The target was a bAvd-like domain-containing protein from Candidatus Kaiserbacteria, and the sequence used may be only one domain of it. The binder was a nanobody. Every structure and every binding outcome described here came from computation, and none was measured at the bench. Residues are numbered sequentially along each chain.

Target sequence: MRPSDGFDLPIFHSAYQLLLSVHARTGKFPKQDRYTIGERLQVLAMDFLGFIIRANAVRGDGRRELLSEASVTLDLFKVMLRLANDTKALPEKGYLDLANQSREIGRQLGGWIKST

Starting nanobody: QVQLVESGGGLVQAGGSLRLSCAASGATSGLVLMTWFRQAPGKEREFVAAVLKLLDFKTYLPSVKGRFTISRDNAKNTVYLQMSSLKPEDTAVYYCGGKTFLSDDPPDSADYWGQGTQVTVSS

Predicted structure:
Amino acid sequence: MRPSDGFDLPIFHSAYQLLLSVHARTGKFPKQDRYTIGERLQVLAMDFLGFIIRANAVRGDGRRELLSEASVTLDLFKVMLRLANDTKALPEKGYLDLANQSREIGRQLGGWIKST
Amino acid sequence: QVQLVESGGGLVQAGGSLRLSCAASGATSGLVLMTWFRQAPGKEREFVAAVLKLLDFKTYLPSVKGRFTISRDNAKNTVYLQMSSLKPEDTAVYYCGGKTFLSDDPPDSADYWGQGTQVTVSS
């Protein structure tokens, strides 16, 4: 994908890659964090992907609502990422990777919202 | 080249159940998302449910959540839509869509489409 341009990445692909990355990294969390913080991160990434899939299939005000829900979900995801790193469930390298993916997705989402 | 074939549609009484199947053939290894859509006469095509091929992920149109279940059998390259508590408003042609990462053009809800199968729910 080409997230650096901001013009050309299908947000579906980015959301899918984020979910894969979250799945892989939360599987490495300490046991006490896997079914709490880890599960919440997975649910948020899944919810985000779901809003993107549905938004792609809808026009007009329905799409705008779904994209707004996607935006809120992404914001909550970023907060939970910080929490996962602050509590040491997610090492710094994994945090930076997921944070970078989230930032790129945020730019794509902002562009999509603006053009809708 | 991917071909998608829907089956399992028909006429059913309100409150009844049907199971739709979408069999994929051809170069299916590139499929990442399978989606059910529906279109009633005079209305726009509507998203119903989607499932990822590789992860346990499903998402639904809110009005069908709890009544419809999407599932997959990867060994058979087949996706199912189990429809329960059917209502007259569920009457539509149901389409299976498949999405890959190979599309470089603007995003589309599916890269491959089936021919559709009619579901009619009588009151």

The parent sat on a largely helical surface of the target, with a nearby loop at its edge. CDR2 supplied much of the contact. The binder's F57 lay against the target's M46, L49, G50 and I53, while its L55 reached L19, L20 and H23, and its L52 met Y16. From CDR1, V32 and L33 covered the target's F12, which also received K99 and F101 from CDR3. Framework residues F47 and P62 lay near the target's R54. It was a greasy interface with a few charged groups around it, and the questions were which side chains it depended on and where it could be altered.

## Mutant 1: L54Q and F57L

Two CDR2 substitutions were made together, L54Q and F57L. Applied to this binder, they yielded what was predicted to be a far looser binder of the target. In the parent, F57 lay across the target's M46, L49, G50 and I53, whereas L54 only grazed Y16. The mutant could not be placed on the target with confidence, so its new contacts cannot be read. Losing the broad aromatic ring of F57 from a greasy patch probably hurt, but the polar Q54 changed at the same time and the two effects cannot be separated.

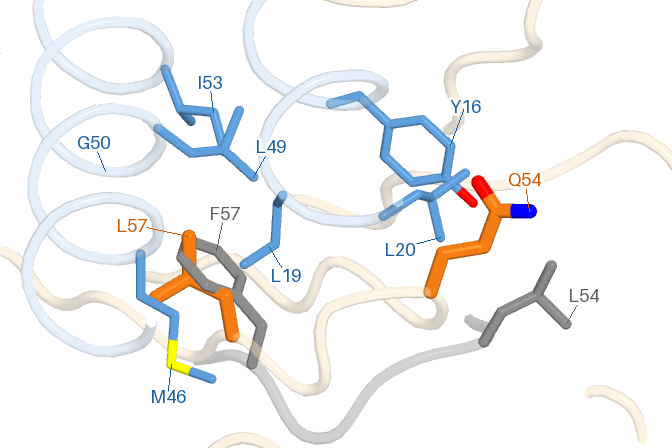
L54Q and F57L in close-up, with the old side chains gray, the new ones orange and the target's residues, including Y16, M46, L49 and I53, blue. Dashes in these pictures mark polar contacts in a single prediction; the discussion ignores those that don't recur across predictions.

## Mutant 2: K58T and P107G

The next mutant carried K58T in CDR2 and P107G in CDR3. Its computed binding to the target was stronger than the parent's, and both substitutions were carried forward. The contacts say little about why. Neither K58 nor T58 held a lasting contact with the target. P107 had brushed the target's P10 and N56, and G107 still brushed N56. Glycine gives a backbone more freedom than proline, which may have let CDR3 settle differently, but that is only an inference, and K58T may have contributed.

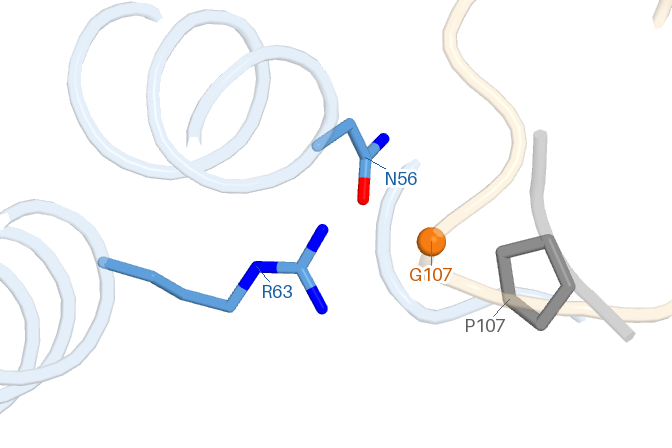
P107G in close-up, with the target's N56 and R63 drawn.

## Mutant 3: T59L and F101L

T59L in CDR2 was combined with F101L in CDR3. As a result of this pair, affinity toward the target was predicted to be gained, and the mutant became the new parent. T59 had touched only the target's G50; the larger, greasier L59 touched G50, I53 and R54. At the other site, L101 kept all three of the partners F101 had held, F12, H13 and Y16, so an aromatic ring did not seem essential there. The added contact around L59 is a reasonable explanation for the gain, although the pair was never separated.

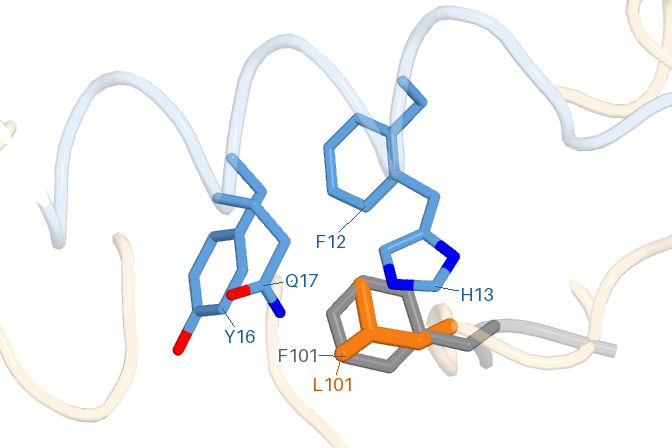
F101L in close-up, with the target's F12, H13, Y16 and Q17 drawn.

## Mutant 4: F57M

F57M was tested alone. Applied to this binder, it yielded a much looser binder of the target, according to the predictions. F57 had been lying against the target's M46, L49 and I53; M57 kept only M46. Neighbors moved too: the binder's L54 picked up L19 and L20, while L55 let go of L19, and L59 and P62 both lost R54. Methionine is greasy but lacks a ring, and it probably could not cover the same patch. The parent was kept.

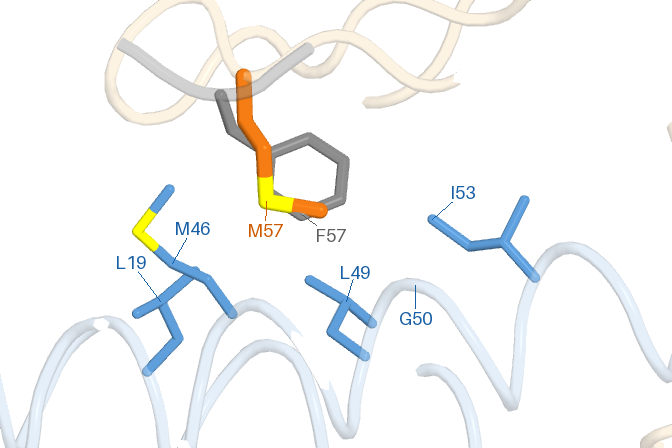
F57M in close-up, with the target's L19, M46, L49, G50 and I53 drawn.

## Mutant 5: K99F

In CDR3, K99F replaced a long, positively charged side chain with an aromatic one. The computed binding of this mutant was far weaker than the parent's, so the parent stayed. K99 had rested against the target's F12, and a phenylalanine might have been expected to suit that neighbor. Instead, the mutant had no reliable placement on the target. With no trustworthy new contacts to compare, the reason remains open.

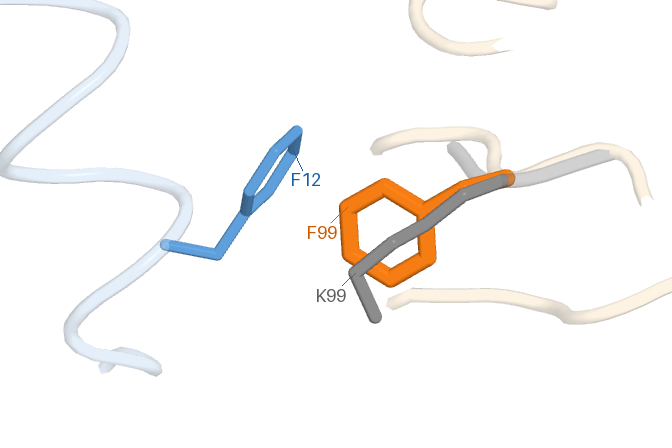
K99F in close-up, with the target's F12 drawn.

## Mutant 6: L54W, K99G, D108N and S109L

Four substitutions were made at once: L54W in CDR2, and K99G, D108N and S109L in CDR3. As a result, affinity toward the target was predicted to be largely lost, and none was kept. In the parent, K99 rested on the target's F12, while L54 grazed Y16, D108 grazed N56, and S109 grazed N56 and A57. The mutant had no dependable pose. K99G removed the one side chain of the four with a substantial contact, but the blame cannot be assigned within the group.

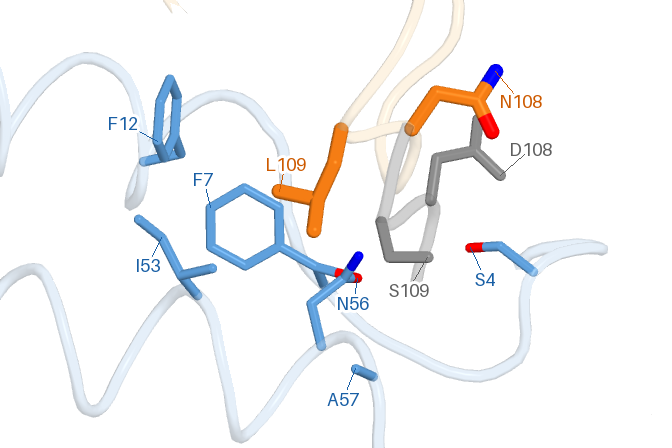
D108N and S109L in close-up, with target residues including F12, I53, N56 and A57 drawn.

## Mutant 7: K99R

K99R was the mildest change at this position, since arginine is also long and positively charged. Even so, it yielded a binder predicted to be far looser than the parent, which was retained. K99 had contacted the target's F12; R99 could not be positioned with any certainty. Keeping the charge was evidently not enough in the predictions. Arginine's bulkier end group may have fitted poorly, but the contacts do not show this.

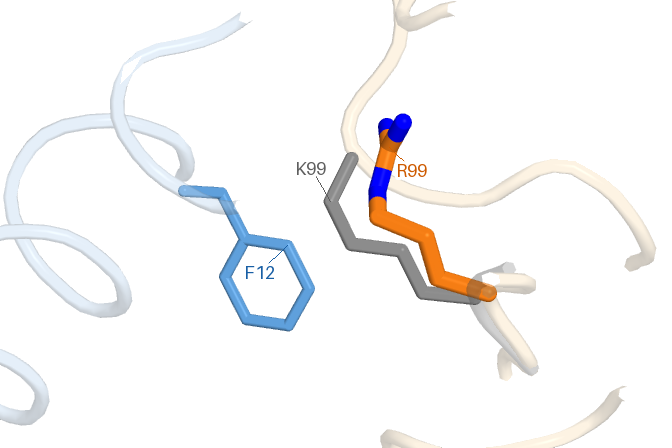
K99R in close-up, with the target's F12 drawn.

## Mutant 8: L59I

L59I exchanged one greasy side chain in CDR2 for another of the same size but different shape. The binding computed for this mutant was weaker than the parent's, and the substitution was dropped. L59 had touched the target's G50, I53 and R54, and I59 kept the first two but lost R54. That lost contact is the likeliest reason for the decline, and it suggested that reach toward R54 mattered.

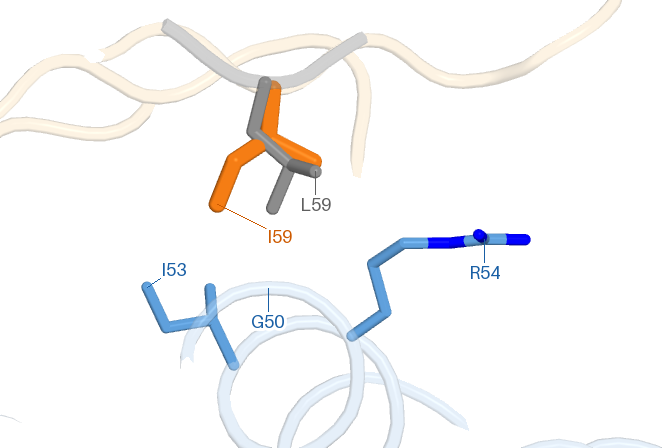
L59I in close-up, with the target's G50, I53 and R54 drawn.

## Mutant 9: F57L and S103G

F57L returned, this time with S103G in CDR3. As a result of the pair, affinity toward the target was predicted to be lost by a wide margin, and the parent stood. The binder adopted a different pose. F57 had covered the target's M46, L49 and I53, but L57 ended up against M80, and the slight touch between S103 and P10 disappeared. Leucine probably failed to anchor the loop as phenylalanine had, though S103G was also present.

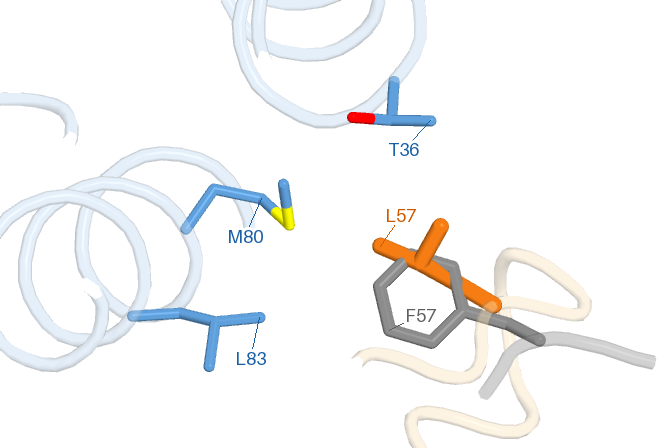
F57L in close-up, with the target's T36, M80 and L83 drawn.

## Mutant 10: L59E, L102E, D105S and D108G

This mutant combined L59E in CDR2 with L102E, D105S and D108G in CDR3. Together they yielded a binder predicted to be tighter than the parent, and all four were carried forward. E59 gave up the target's I53 but still touched G50 and R54, and it added a salt bridge to R54. The binder's F57 also regained contact with G50. Positions 102 and 105 held no lasting target contact before or after, and position 108 only skimmed N56 in both versions. Pairing a negative charge with R54 is the clearest plausible benefit, but the other three substitutions may have helped.

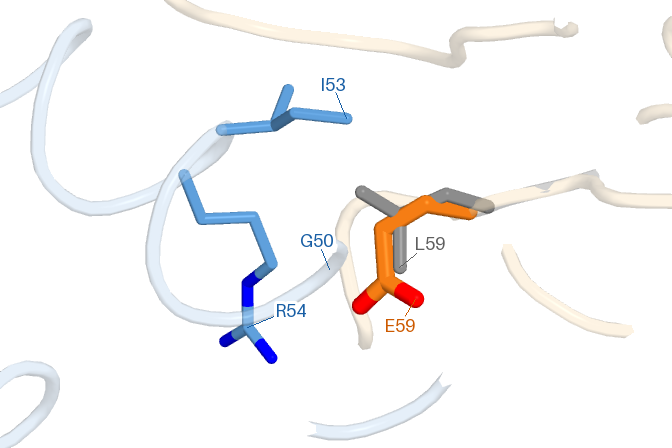
L59E in close-up, with the target's G50, I53 and R54 drawn.

## Mutant 11: E59H and L101H

Two histidines were introduced, E59H in CDR2 and L101H in CDR3. The mutant's computed binding was far weaker than the parent's, and neither was retained. H59 still touched the target's G50 and R54, but the salt bridge to R54 was gone. L101 had lain against F12, H13 and Y16; H101 kept none of that packing, leaving a hydrogen bond from its backbone to H13. Losing both the charge pairing and the greasy contact fits the drop, without showing how much each cost.

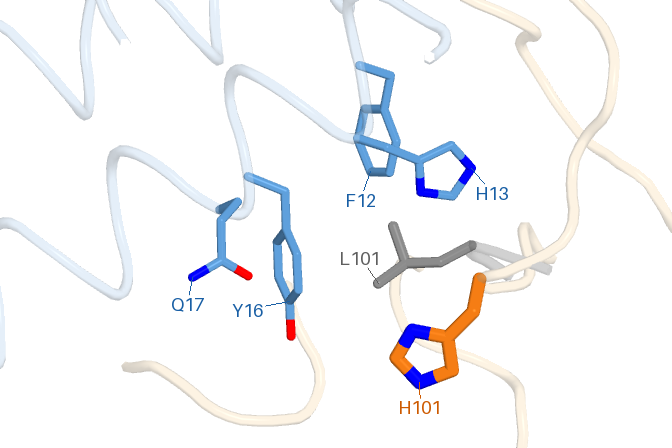
L101H in close-up, with the target's F12, H13, Y16 and Q17 drawn.

## Mutant 12: E59H

E59H was then made alone. As a result, predicted affinity toward the target was again lost by a wide margin, so the parent was unchanged. The contacts with the target's G50 and R54 survived, and only the salt bridge to R54 was missing. Histidine cannot supply glutamate's negative charge, which is probably what this spot was missing.

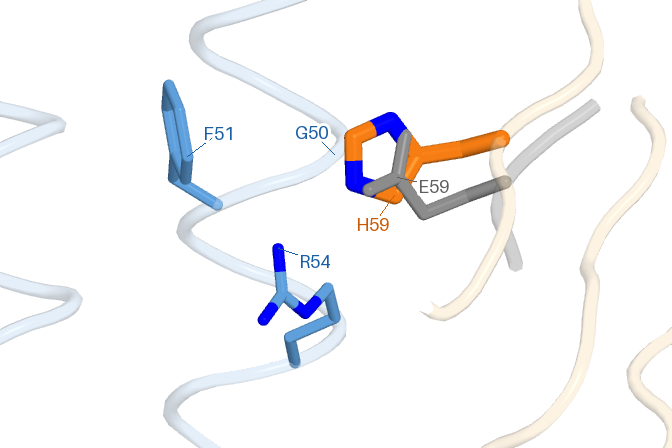
E59H in close-up, with the target's G50, F51 and R54 drawn.

## Mutant 13: G108N

G108N placed an asparagine in CDR3. Applied to this binder, it yielded a tighter binder of the target in the predictions, and it was carried forward. Residue 108 itself hardly changed, just skimming the target's N56 before and after. The difference appeared nearby: the binder's D104 now lay against F12, and its side chain formed hydrogen bonds to the backbone of F12 and H13. The benefit was therefore probably indirect, through the arrangement of the loop.

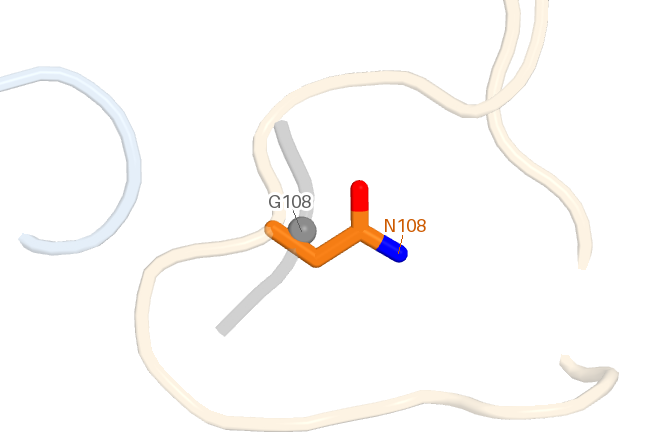
G108N in close-up, with no target residue close enough to be drawn.

## Mutant 14: K99G and D104G

K99G and D104G stripped two side chains from CDR3 together. The binding computed for this mutant was weaker than the parent's, and both substitutions were rejected. K99 had touched the target's F12. D104 had touched P10, F12 and H13, and had hydrogen-bonded to the backbone of I11, F12 and H13. Neither glycine made a lasting contact. The pose shifted, and P106 lost W112, G107 lost its backbone hydrogen bond to N56, and S109 lost N56. Removing these side chains probably loosened the loop, but their shares are unknown.

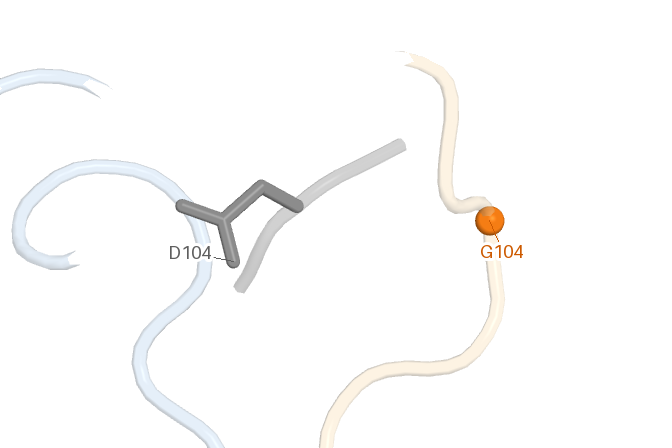
D104G in close-up, with no target residue close enough to be drawn.

## Mutant 15: L33I, L52A, F57V and G107D

Four substitutions spanned three loops: L33I in CDR1, L52A and F57V in CDR2, and G107D in CDR3. As a result, affinity toward the target was predicted to be largely lost, and the parent stayed. L33 had met the target's F12 and I53, L52 had met Y16 and L49, and F57 had covered M46, L49, G50 and I53, while G107 made a backbone hydrogen bond to N56. No credible pose remained. Smaller side chains at 52 and 57 would leave less greasy contact, a likely but unproven cause.

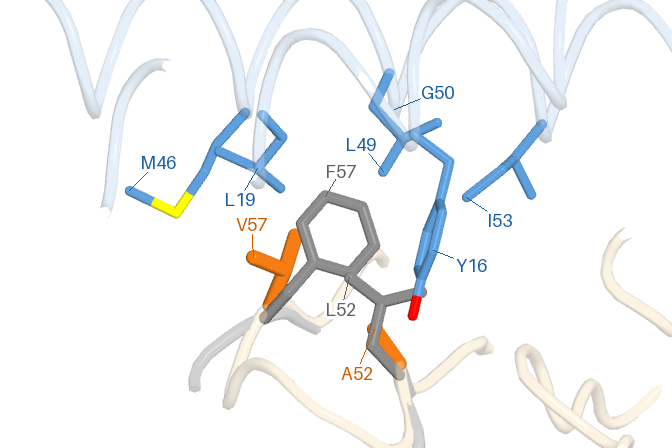
L52A and F57V in close-up, with target residues including Y16, L19, M46, L49 and I53 drawn.

## Mutant 16: E59T, K99R, S105T and G107S

The mutant combined E59T in CDR2 with K99R, S105T and G107S in CDR3. Together they yielded a binder predicted to be far looser than the parent, so none was adopted. T59 kept the target's G50 but lost R54 and the salt bridge. R99 still touched F12. S107 lost the backbone hydrogen bond to N56, and D104 lost its contacts with P10 and F12, along with its hydrogen bond to the F12 backbone. The missing charge at 59 probably contributed, but the CDR3 changes cannot be excluded.

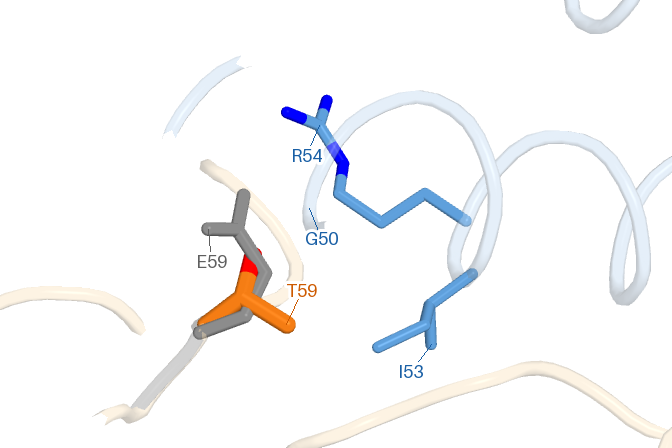
E59T in close-up, with the target's G50, I53 and R54 drawn.

## The final design and what this target wants

The best design was therefore the parent that emerged from G108N, and its predicted binding was far stronger than that of the starting nanobody.

Final nanobody: QVQLVESGGGLVQAGGSLRLSCAASGATSGLVLMTWFRQAPGKEREFVAAVLKLLDFTEYLPSVKGRFTISRDNAKNTVYLQMSSLKPEDTAVYYCGGKTLESDSPGNSADYWGQGTQVTVSS

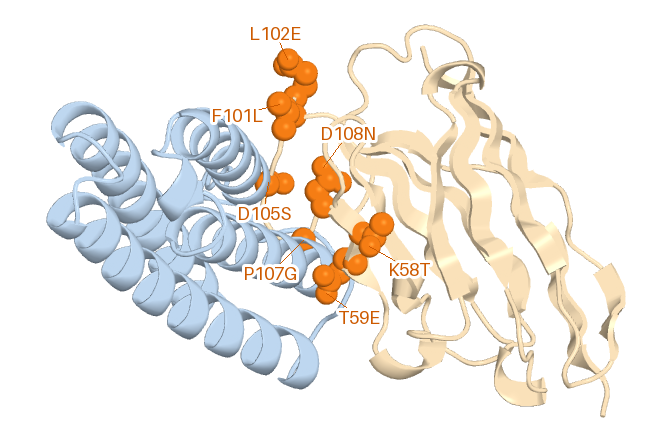
The whole final complex, with the target pale blue, the binder pale orange and the side chains that differ from the start shown as orange spheres.

The predictions favor a greasy CDR2 core with F57 at its center, over the target's M46, L49, G50 and I53. Methionine alone was much worse there, and leucine and valine appeared only in losing combinations, so phenylalanine is best kept. L52 and L55 complete this surface against Y16, L49, L19, L20 and H23, although L55 was never varied and L52 only within a group.

At position 59, the predictions favor a side chain that engages the target's R54, preferably glutamate with its negative charge. Leucine served in an earlier parent, but isoleucine weakened that version, and histidine weakened the later one severely.

Around the target's F12, they favor keeping K99: phenylalanine and arginine each failed alone, for reasons the contacts leave unclear. Position 101 suits a greasy side chain, either phenylalanine or leucine, while histidine appeared only in a losing pair. D104 looks valuable for its hydrogen bonds to the target's backbone, though it was removed only together with K99.

Finally, the predictions favor G107 and N108 in the CDR3 loop. The case for N108 is the cleaner one, since G108N helped by itself; the same asparagine had appeared earlier in a losing group of four, so its value may depend on its surroundings.